Antibody substitutions against Galdieria LAMTOR5

A glutamate sits on a loop at one side of this site, close to a second acidic residue and just ahead of a glycine and a leucine. Beyond it lie strands and a helix that carry nonpolar side chains. The target is late endosomal/lysosomal adaptor and MAPK and MTOR activator 5 (LAMTOR5) from Galdieria, and the binder is an antibody Fv with a heavy and a light chain. Every structure and binding effect described here is computed, and none is measured.

Target sequence: MENSIAKVLEQLANEPKVKGFLVTDWEGLCIASRGVAPSQSAGWITSLAEASLMLRKDMKTENKDPPFIQVDLDKYVVAVRPMESVILAVYRETDGKQ

Starting design: VH: QVQLQQPGTDLVKPGASVKLSCKASGYTYTLYAVHWVKQRPGQGLEWIGNILMPLGVANQNEKFKNKATLTVDKSSSTAYMHLSSLTSEDSAVYYCAIIGSKDHYWGQGTTLTVSS VL: DIVMTQSQKFMSTSVGDRVSVTCKASQNVGKKVAWYQQKPGQSPKALIYSASNRYSGVPDRFTGSGSGTDFTLTISDVQSEDLTEYFCEQLFSWPYTFGGGTKLEIK

A model of the two together, with the target as the first chain:
Amino acid sequence: MENSIAKVLEQLANEPKVKGFLVTDWEGLCIASRGVAPSQSAGWITSLAEASLMLRKDMKTENKDPPFIQVDLDKYVVAVRPMESVILAVYRETDGKQ
Amino acid sequence: QVQLQQPGTDLVKPGASVKLSCKASGYTYTLYAVHWVKQRPGQGLEWIGNILMPLGVANQNEKFKNKATLTVDKSSSTAYMHLSSLTSEDSAVYYCAIIGSKDHYWGQGTTLTVSS
Amino acid sequence: DIVMTQSQKFMSTSVGDRVSVTCKASQNVGKKVAWYQQKPGQSPKALIYSASNRYSGVPDRFTGSGSGTDFTLTISDVQSEDLTEYFCEQLFSWPYTFGGGTKLEIK
Repeated sequence: MENSIAKVLEQLANEPKVKGFLVTDWEGLCIASRGVAPSQSAGWITSLAEASLMLRKDMKTENKDPPFIQVDLDKYVVAVRPMESVILAVYRETDGKQ
Repeated sequence: QVQLQQPGTDLVKPGASVKLSCKASGYTYTLYAVHWVKQRPGQGLEWIGNILMPLGVANQNEKFKNKATLTVDKSSSTAYMHLSSLTSEDSAVYYCAIIGSKDHYWGQGTTLTVSS
Repeated sequence: DIVMTQSQKFMSTSVGDRVSVTCKASQNVGKKVAWYQQKPGQSPKALIYSASNRYSGVPDRFTGSGSGTDFTLTISDVQSEDLTEYFCEQLFSWPYTFGGGTKLEIK
């Protein structure tokens, strides 16, 4: 489990549009941040992840994949991926076509 | 048992460099941050920075950008802090810690003495 | 940087009393505040996370409260081992910052 997030973070280092990431625990404490991802956003990232799990729970879906959240912001798209022990947020630069 | 092992003391000359170690054992998560904290005698605590184990992603207090460099040894679960150009202002106890929301562990600290 | 201010460096109290240690942040940090105890010659021991939650093994007489900029650690029924130093820390954003500390002394 922890090995899979380490592999994801290593792969992100090779993606040219990735401009930052944030890893937070489920209490909203920032574990790591890099690049454009501000450490103070950890609480907001956690809130998004918690809401997505509650929405999934209410729907009783058979899909066991974690919810995936994407927030389109001006210069960046922020992809939030809940995981077992942590939450990963990836900040990707857009191509300017909004 | 989670333990953060630090050497107890180190004595160095002004102008030298030192590499302080913090070895984590017994911790079951493989992705966690090790924090470094400075405490001068009779003074408060200063956060130097942290580093993500095992990947080596570091975040540092700007105050220490030219003093401290944080690294990891992935194979031994050991975090390192390299302190350069030592002066008497660097004499302090240096703690490593895992500061999680529900988990907290502190090393016993390394007392660094910079003496001419 | 977010400044954490503990305005009282020393406080006098007696065993059995109720005492409150305060901490003020220079900006809104939500509930991202921890409280630590440090005895002489020892490393800090975490007491409270997220402003009001006790770490496992911390006695019930320690309670944390507050949000935003004003935070309080309250010790009810003070014991002799509690007569030591307490620090707050904000964990809202890098760099993390500590208060200057408050030392509880016997009256």

Numbering runs sequentially along each chain, without an antibody numbering scheme. Each design is made from the best design so far, initially the starting one, and compared with it.

1. The first design is heavy Y32R+L52I with light Y96E. Heavy Y32 has no lasting target contact, heavy L52 rests on target A32, and light Y96 grazes target L29 and C30. With these substitutions, the binder likely ranks far below the starting design. No reliable complex emerges, so the new contacts are unknown. One possible cost is placing a glutamate beside nonpolar target residues, where it would shed water without gaining a partner.

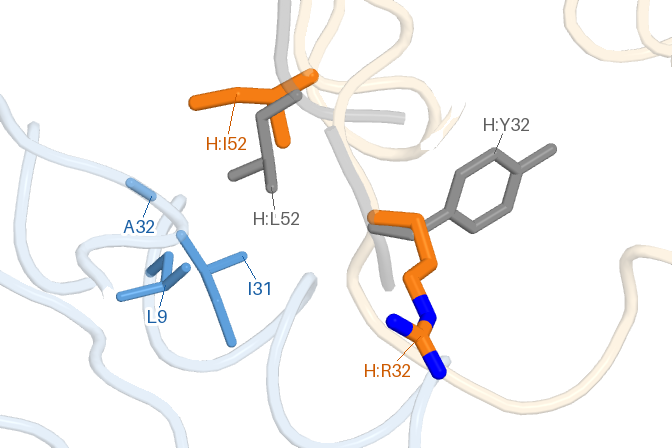
Heavy L52I and Y32R near target L9, I31 and A32, with old side chains in gray, new ones in orange and target residues in blue. Here and below, any dashes link polar atoms that lie close in one sampled model; some don't hold up in repeat predictions, and the text doesn't count them.

2. Heavy N59D+S101D is combined with light F92Y. Heavy N59 hydrogen-bonds to the backbone of target S33, heavy S101 bonds to target D25 and touches E27, and light F92 lies against target Q40. Against the best design so far, this variant loses heavily on predicted affinity. Its placement is uncertain. Aspartate cannot ordinarily donate a hydrogen bond, and at heavy 101 it would face an acidic loop, so repulsion is plausible.

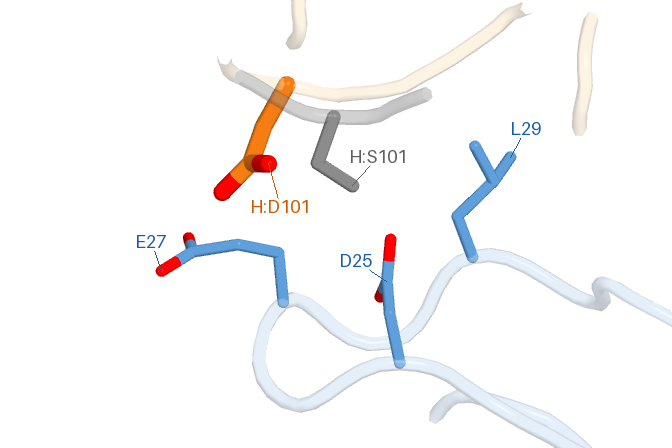
Heavy S101D beside target D25, E27 and L29.

3. Heavy A33T+S101N comes with light W94F. Heavy A33 brushes target I31, and heavy S101 engages target D25 and E27. Light W94 covers target C30 and S39, bonding to the latter through its backbone. Set against the best design so far, the variant's modelled binding is far inferior. There is no dependable pose to inspect. Both heavy substitutions add bulk near the target and might crowd it, but their effects cannot be separated from that of the smaller light-chain ring.

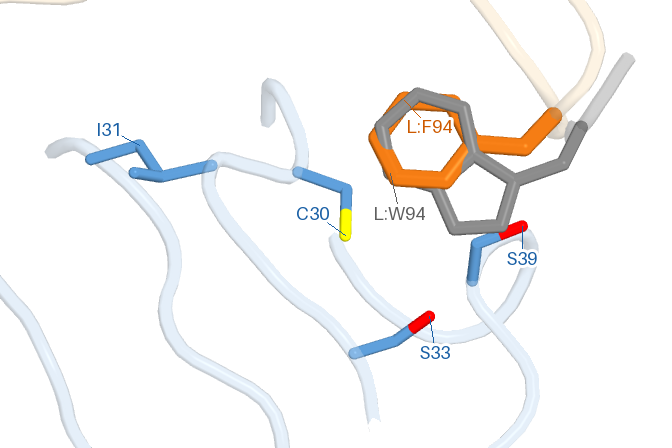
Light W94F with target C30, I31, S33 and S39.

4. Here heavy A33D joins light Y49V+F92L. Heavy A33 only skims target I31, the framework residue light Y49 has no regular partner on the target, and light F92 meets target Q40. The expected effect on affinity is strongly detrimental. The binder finds no well-defined position. A carboxylate beside the hydrocarbon of target I31 is a reasonable suspect, although the design also gives up two aromatic rings.

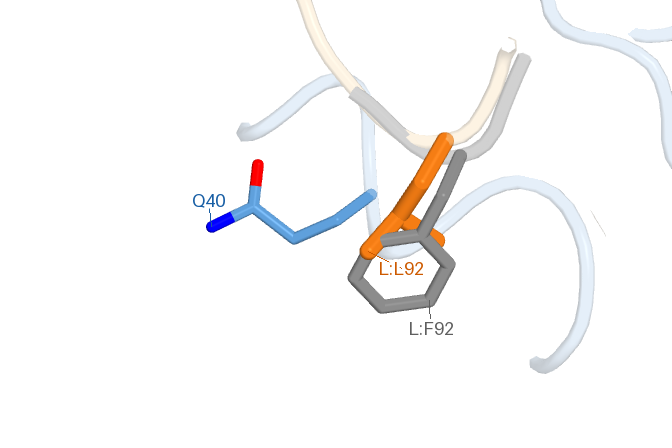
Light F92L next to target Q40.

5. Heavy L31E+L52Q+I99F alters each heavy-chain binding loop. The old residues lie against target I5, against target A32 and marginally against target L29, respectively. Per the model, the combination probably lowers affinity sharply. No trustworthy arrangement of the complex results. Exchanging leucines for charged and polar side chains likely suits this nonpolar surface poorly, and the new ring at heavy 99 may also lack room.

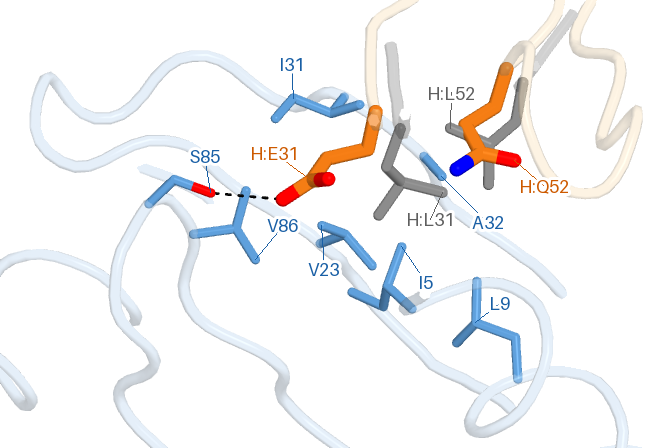
Heavy L31E and L52Q among target I5, L9, V23, I31, A32, S85 and V86.

6. Heavy Y32E is paired with light K32I+Y49R. Neither tyrosine holds a steady contact, while light K32 touches target G28 and bonds to its backbone. With these substitutions, the binder likely ranks below the best design so far. Light R49 forms a salt bridge with target E27, and light S50 gains a hydrogen bond to it. However, light I32 only brushes target E27, G28 and L29, and heavy E32 remains unengaged. Heavy L55 also leaves target A6, and heavy V57 leaves target F21. The new charge pair apparently fails to repay the lost backbone bond and packing.

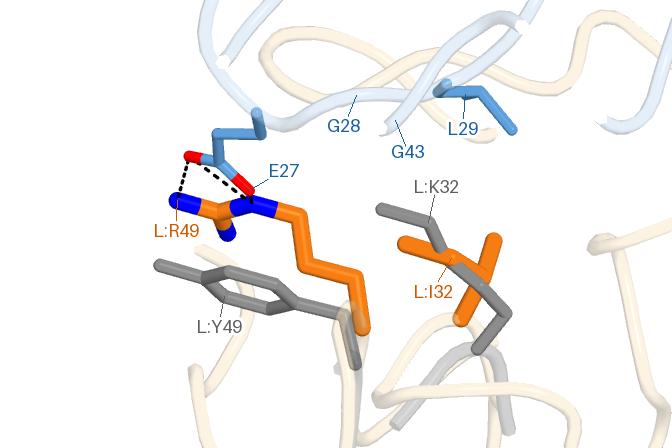
Light K32I and Y49R with target E27, G28, L29 and G43.

7. Heavy T30L+S101H is joined by light S93T. Heavy T30 contacts target E2, heavy S101 bonds to target D25 beside E27, and light S93 touches target Q40. Against the best design so far, the variant loses by a wide margin on computed affinity. The prediction settles on no credible binding mode. Every replacement is larger than the residue it succeeds, so crowding is possible, but no contacts are available to locate it.

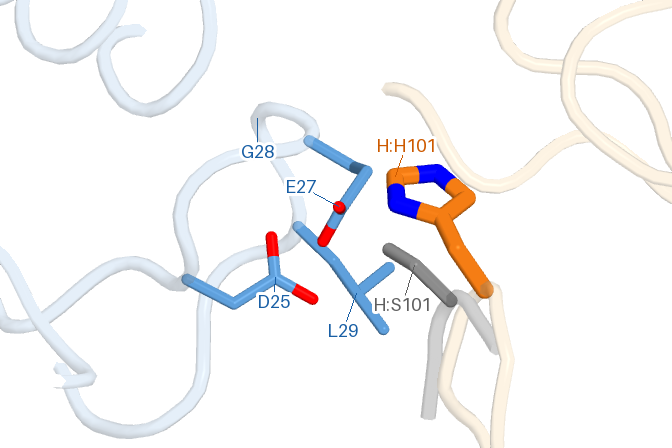
Heavy S101H at the loop bearing target D25, E27, G28 and L29.

8. Heavy G100I accompanies light K32Q+W94F. Heavy G100 grazes target L29, light K32 bonds to the backbone of target G28, and light W94 lies over target C30 and S39. When the variant is set against the best design so far, its predicted binding is inferior. Heavy I100 makes only glancing contact with target D25 and L29, light Q32 bonds to the backbone of target E27, and light F94 keeps the tryptophan's contacts. Further hydrogen bonds link heavy T30, N59 and S101 to target N3, S33 and D25, respectively. These contacts do not explain the decline, and they show that extra hydrogen bonds need not improve a prediction.

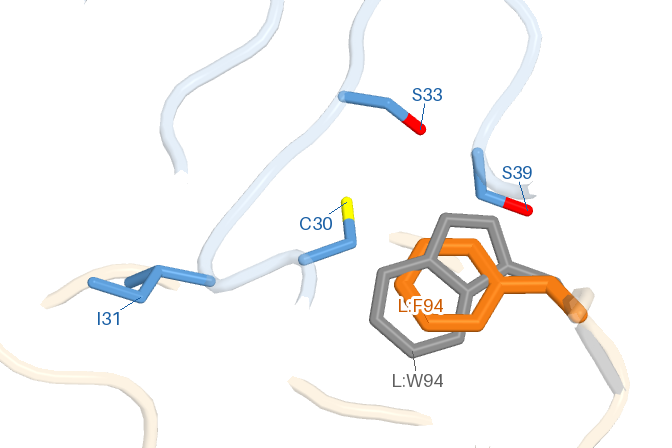
Light W94F against target C30, I31, S33 and S39.

9. In heavy Y29T+L55K+S101A, the tyrosine being replaced has no persistent contact. Heavy L55 spans target A6, L9 and E10 on the helix, and heavy S101 meets target D25 and E27. The computed effect on affinity is severely detrimental. The pose is unresolved. Lysine might pair with target E10, but it would bring charge to a partly nonpolar patch, while alanine lacks the hydroxyl that serine offers target D25. Either could contribute.

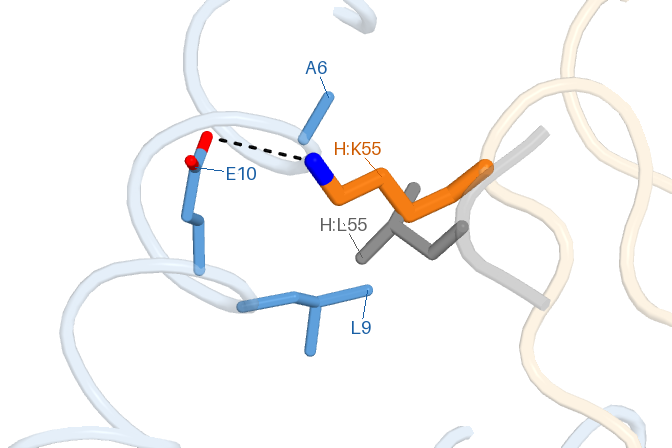
Heavy L55K facing target A6, L9 and E10.

10. Heavy L52F+G100F is combined with light K32Q. Heavy L52 rests on target A32, heavy G100 skims target L29, and light K32 bonds to the backbone of target G28. Per the model, these substitutions probably boost affinity, and all are carried forward in the new best design so far. Heavy F52 reaches target L9 and I31 as well as A32, and heavy F100 also lies against target I31. Light Q32 bonds to the backbone of target E27. Heavy Y29 now meets target S85, and heavy S101 adds a backbone bond to target D25. Heavy L55 leaves target A6 and takes over F21 from heavy V57. Burial of nonpolar surface by the rings is the likely benefit, since light K32Q also appears in design 8, but neither ring is tested alone.

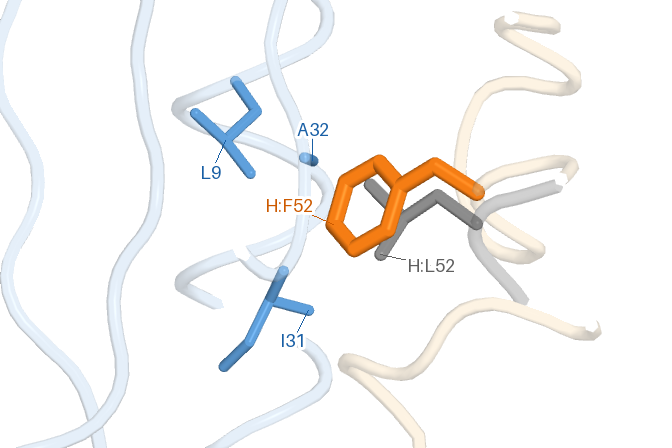
Heavy L52F with target L9, I31 and A32.

11. Heavy L31T+F52Y comes with light L91A. In the best design so far, heavy L31 contacts target E2, I5 and A6, heavy F52 covers target L9, I31 and A32, and light L91 rests on target L29. With these substitutions, the binder likely ranks far below that design. Heavy T31 bonds to target E2 and retains I5 but loses A6. Light A91 scarcely reaches target L29, and heavy Y29 leaves target S85. Heavy Y52 keeps the same partners as phenylalanine. Shortening the leucines probably thins the packing, and the added phenolic hydroxyl may be costly to bury.

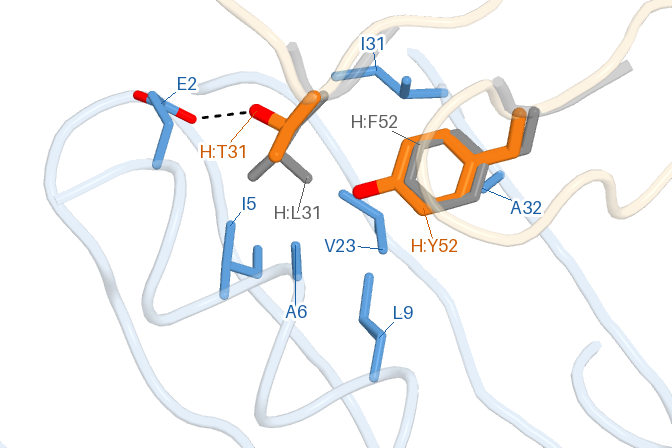
Heavy L31T and F52Y among target E2, I5, A6, L9, V23, I31 and A32.

12. Next is heavy F52V+I99L+S101T. Heavy F52 spans target L9, I31 and A32, heavy I99 brushes target L29, and heavy S101 bonds to target D25 while touching E27. Against the best design so far, the variant loses badly on modelled affinity. Heavy L99 and T101 preserve their predecessors' contacts, but heavy V52 reaches only target A32. Heavy L31 gains target L9 and V23, and heavy P54 gains target A6. Heavy Y29 and L55 lose target S85 and F21, respectively, and the salt bridge from heavy K74 to target E10 breaks. Valine seems too small to fill the space the ring occupies.

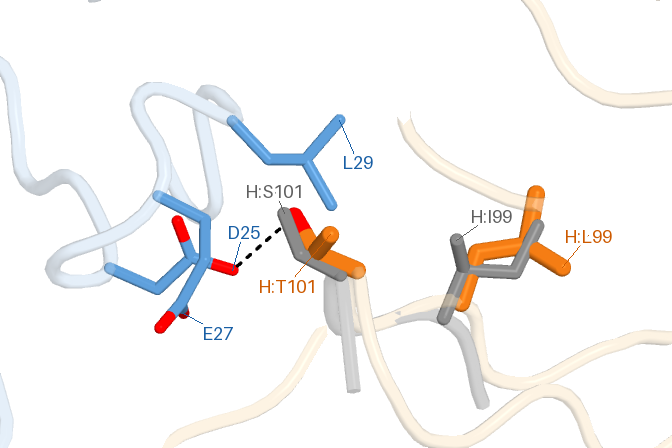
Heavy S101T and I99L near target D25, E27 and L29.

13. Heavy L31P+P54L+S101H moves a proline from one loop to another and adds a histidine. Heavy L31 touches target E2, I5 and A6, heavy P54 grazes target A6 and E10, and heavy S101 engages target D25 and E27. Compared with the best design so far, the variant's expected binding is much inferior. Heavy P31 contacts target E2 and V86 but misses I5, while heavy L54 meets target A6. Heavy H101 keeps the backbone bond to target D25, but its side chain bonds to the backbone of E27. Light Q32 shifts its bond to target G28, heavy Y29 leaves target S85, and heavy K74 loses target E10. Proline restricts the backbone, so the exchange may reshape both loops.

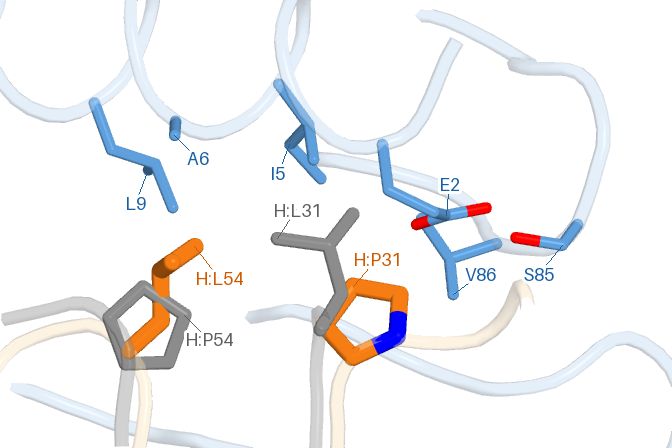
Heavy L31P and P54L with target E2, I5, A6, L9, S85 and V86.

14. Heavy F52P+S101R is paired with light L91V. Heavy F52 covers target L9, I31 and A32, heavy S101 sits at target D25 and E27, and light L91 contacts target L29. The predicted effect on affinity is strongly detrimental. Heavy P52 retains only target I31, while light V91 still meets target L29. Despite its positive charge, heavy R101 forms no salt bridge: it keeps the backbone bond to target D25 and reaches the backbone of S85. Some packing is gained elsewhere, but heavy L55 loses target E10 and F21, and heavy N59 loses its bond to target S33. Removing the ring probably unsettles this whole heavy-chain loop.

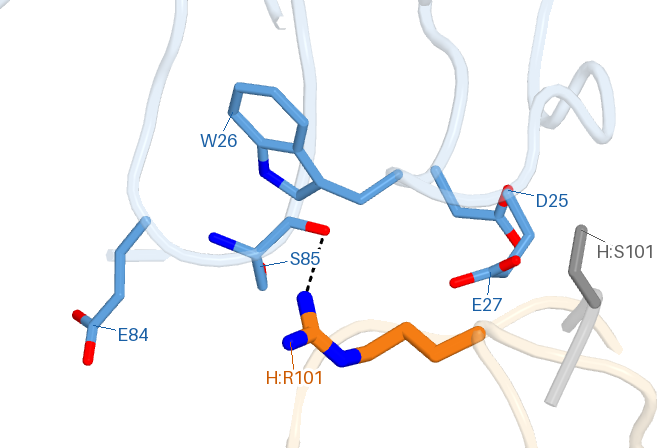
Heavy S101R with target D25, W26, E27, E84 and S85, the old binder being laid onto the new pose.

15. Heavy V34I+K102R comes with light Y96F. Heavy V34 has no steady target contact, heavy K102 forms a salt bridge with target E27, and light Y96 now bonds to the backbone of target C30. Per the model, the combination probably raises affinity, and it is carried forward. Heavy R102 keeps the salt bridge, light F96 trades the hydrogen bond for packing against target L29, and heavy I34 stays clear of the target. Heavy T30 meets target E2, and heavy N59 and light W94 gain hydrogen bonds to target S33. Arginine's broad guanidinium group may suit the glutamate, and phenylalanine the leucine, but their contributions cannot be separated.

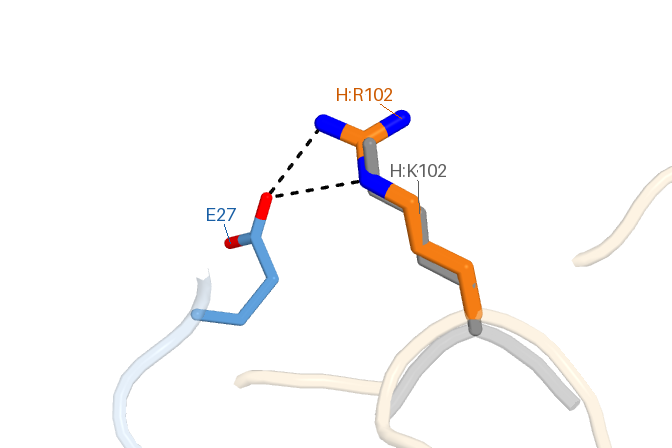
Heavy K102R opposite target E27.

Design 15 is the best overall, with far better predicted binding than the starting design and a confidently modelled interface. It carries heavy V34I+L52F+G100F+K102R and light K32Q+Y96F.

Final design: VH: QVQLQQPGTDLVKPGASVKLSCKASGYTYTLYAIHWVKQRPGQGLEWIGNIFMPLGVANQNEKFKNKATLTVDKSSSTAYMHLSSLTSEDSAVYYCAIIFSRDHYWGQGTTLTVSS VL: DIVMTQSQKFMSTSVGDRVSVTCKASQNVGKQVAWYQQKPGQSPKALIYSASNRYSGVPDRFTGSGSGTDFTLTISDVQSEDLTEYFCEQLFSWPFTFGGGTKLEIK

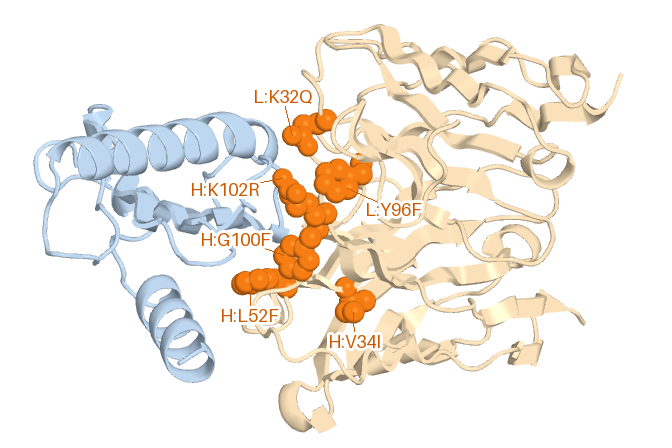
The whole final complex, with the target in pale blue, the binder in pale orange and side chains that differ from the start as orange spheres.

The predictions favor a nonpolar center surrounded by matched polar contacts. Phenylalanine at heavy 52 covers target L9, F21, I31 and A32, supported by phenylalanine at heavy 100. Leucines at heavy 31 and 55 meet the target helix, light L91 and F96 lie against target L29, and light W94 spans target C30 to A32 and reaches S39. At the acidic loop, the favored arrangement is a small hydroxyl side chain at heavy 101 for target D25, arginine at heavy 102 for target E27, and a hydrogen-bond donor at light 32 for the target backbone. Heavy N59 bonds to target S33, and heavy K74 pairs with target E10.

The predictions disfavor designs that shrink the central side chains, put polar or charged groups against the nonpolar patch, or move prolines within the contacting loops. Every design that replaces heavy S101 also fares much worse, even with threonine preserving its contacts. Because substitutions always come in groups, these preferences are inferences from combinations, and none is established for a single position.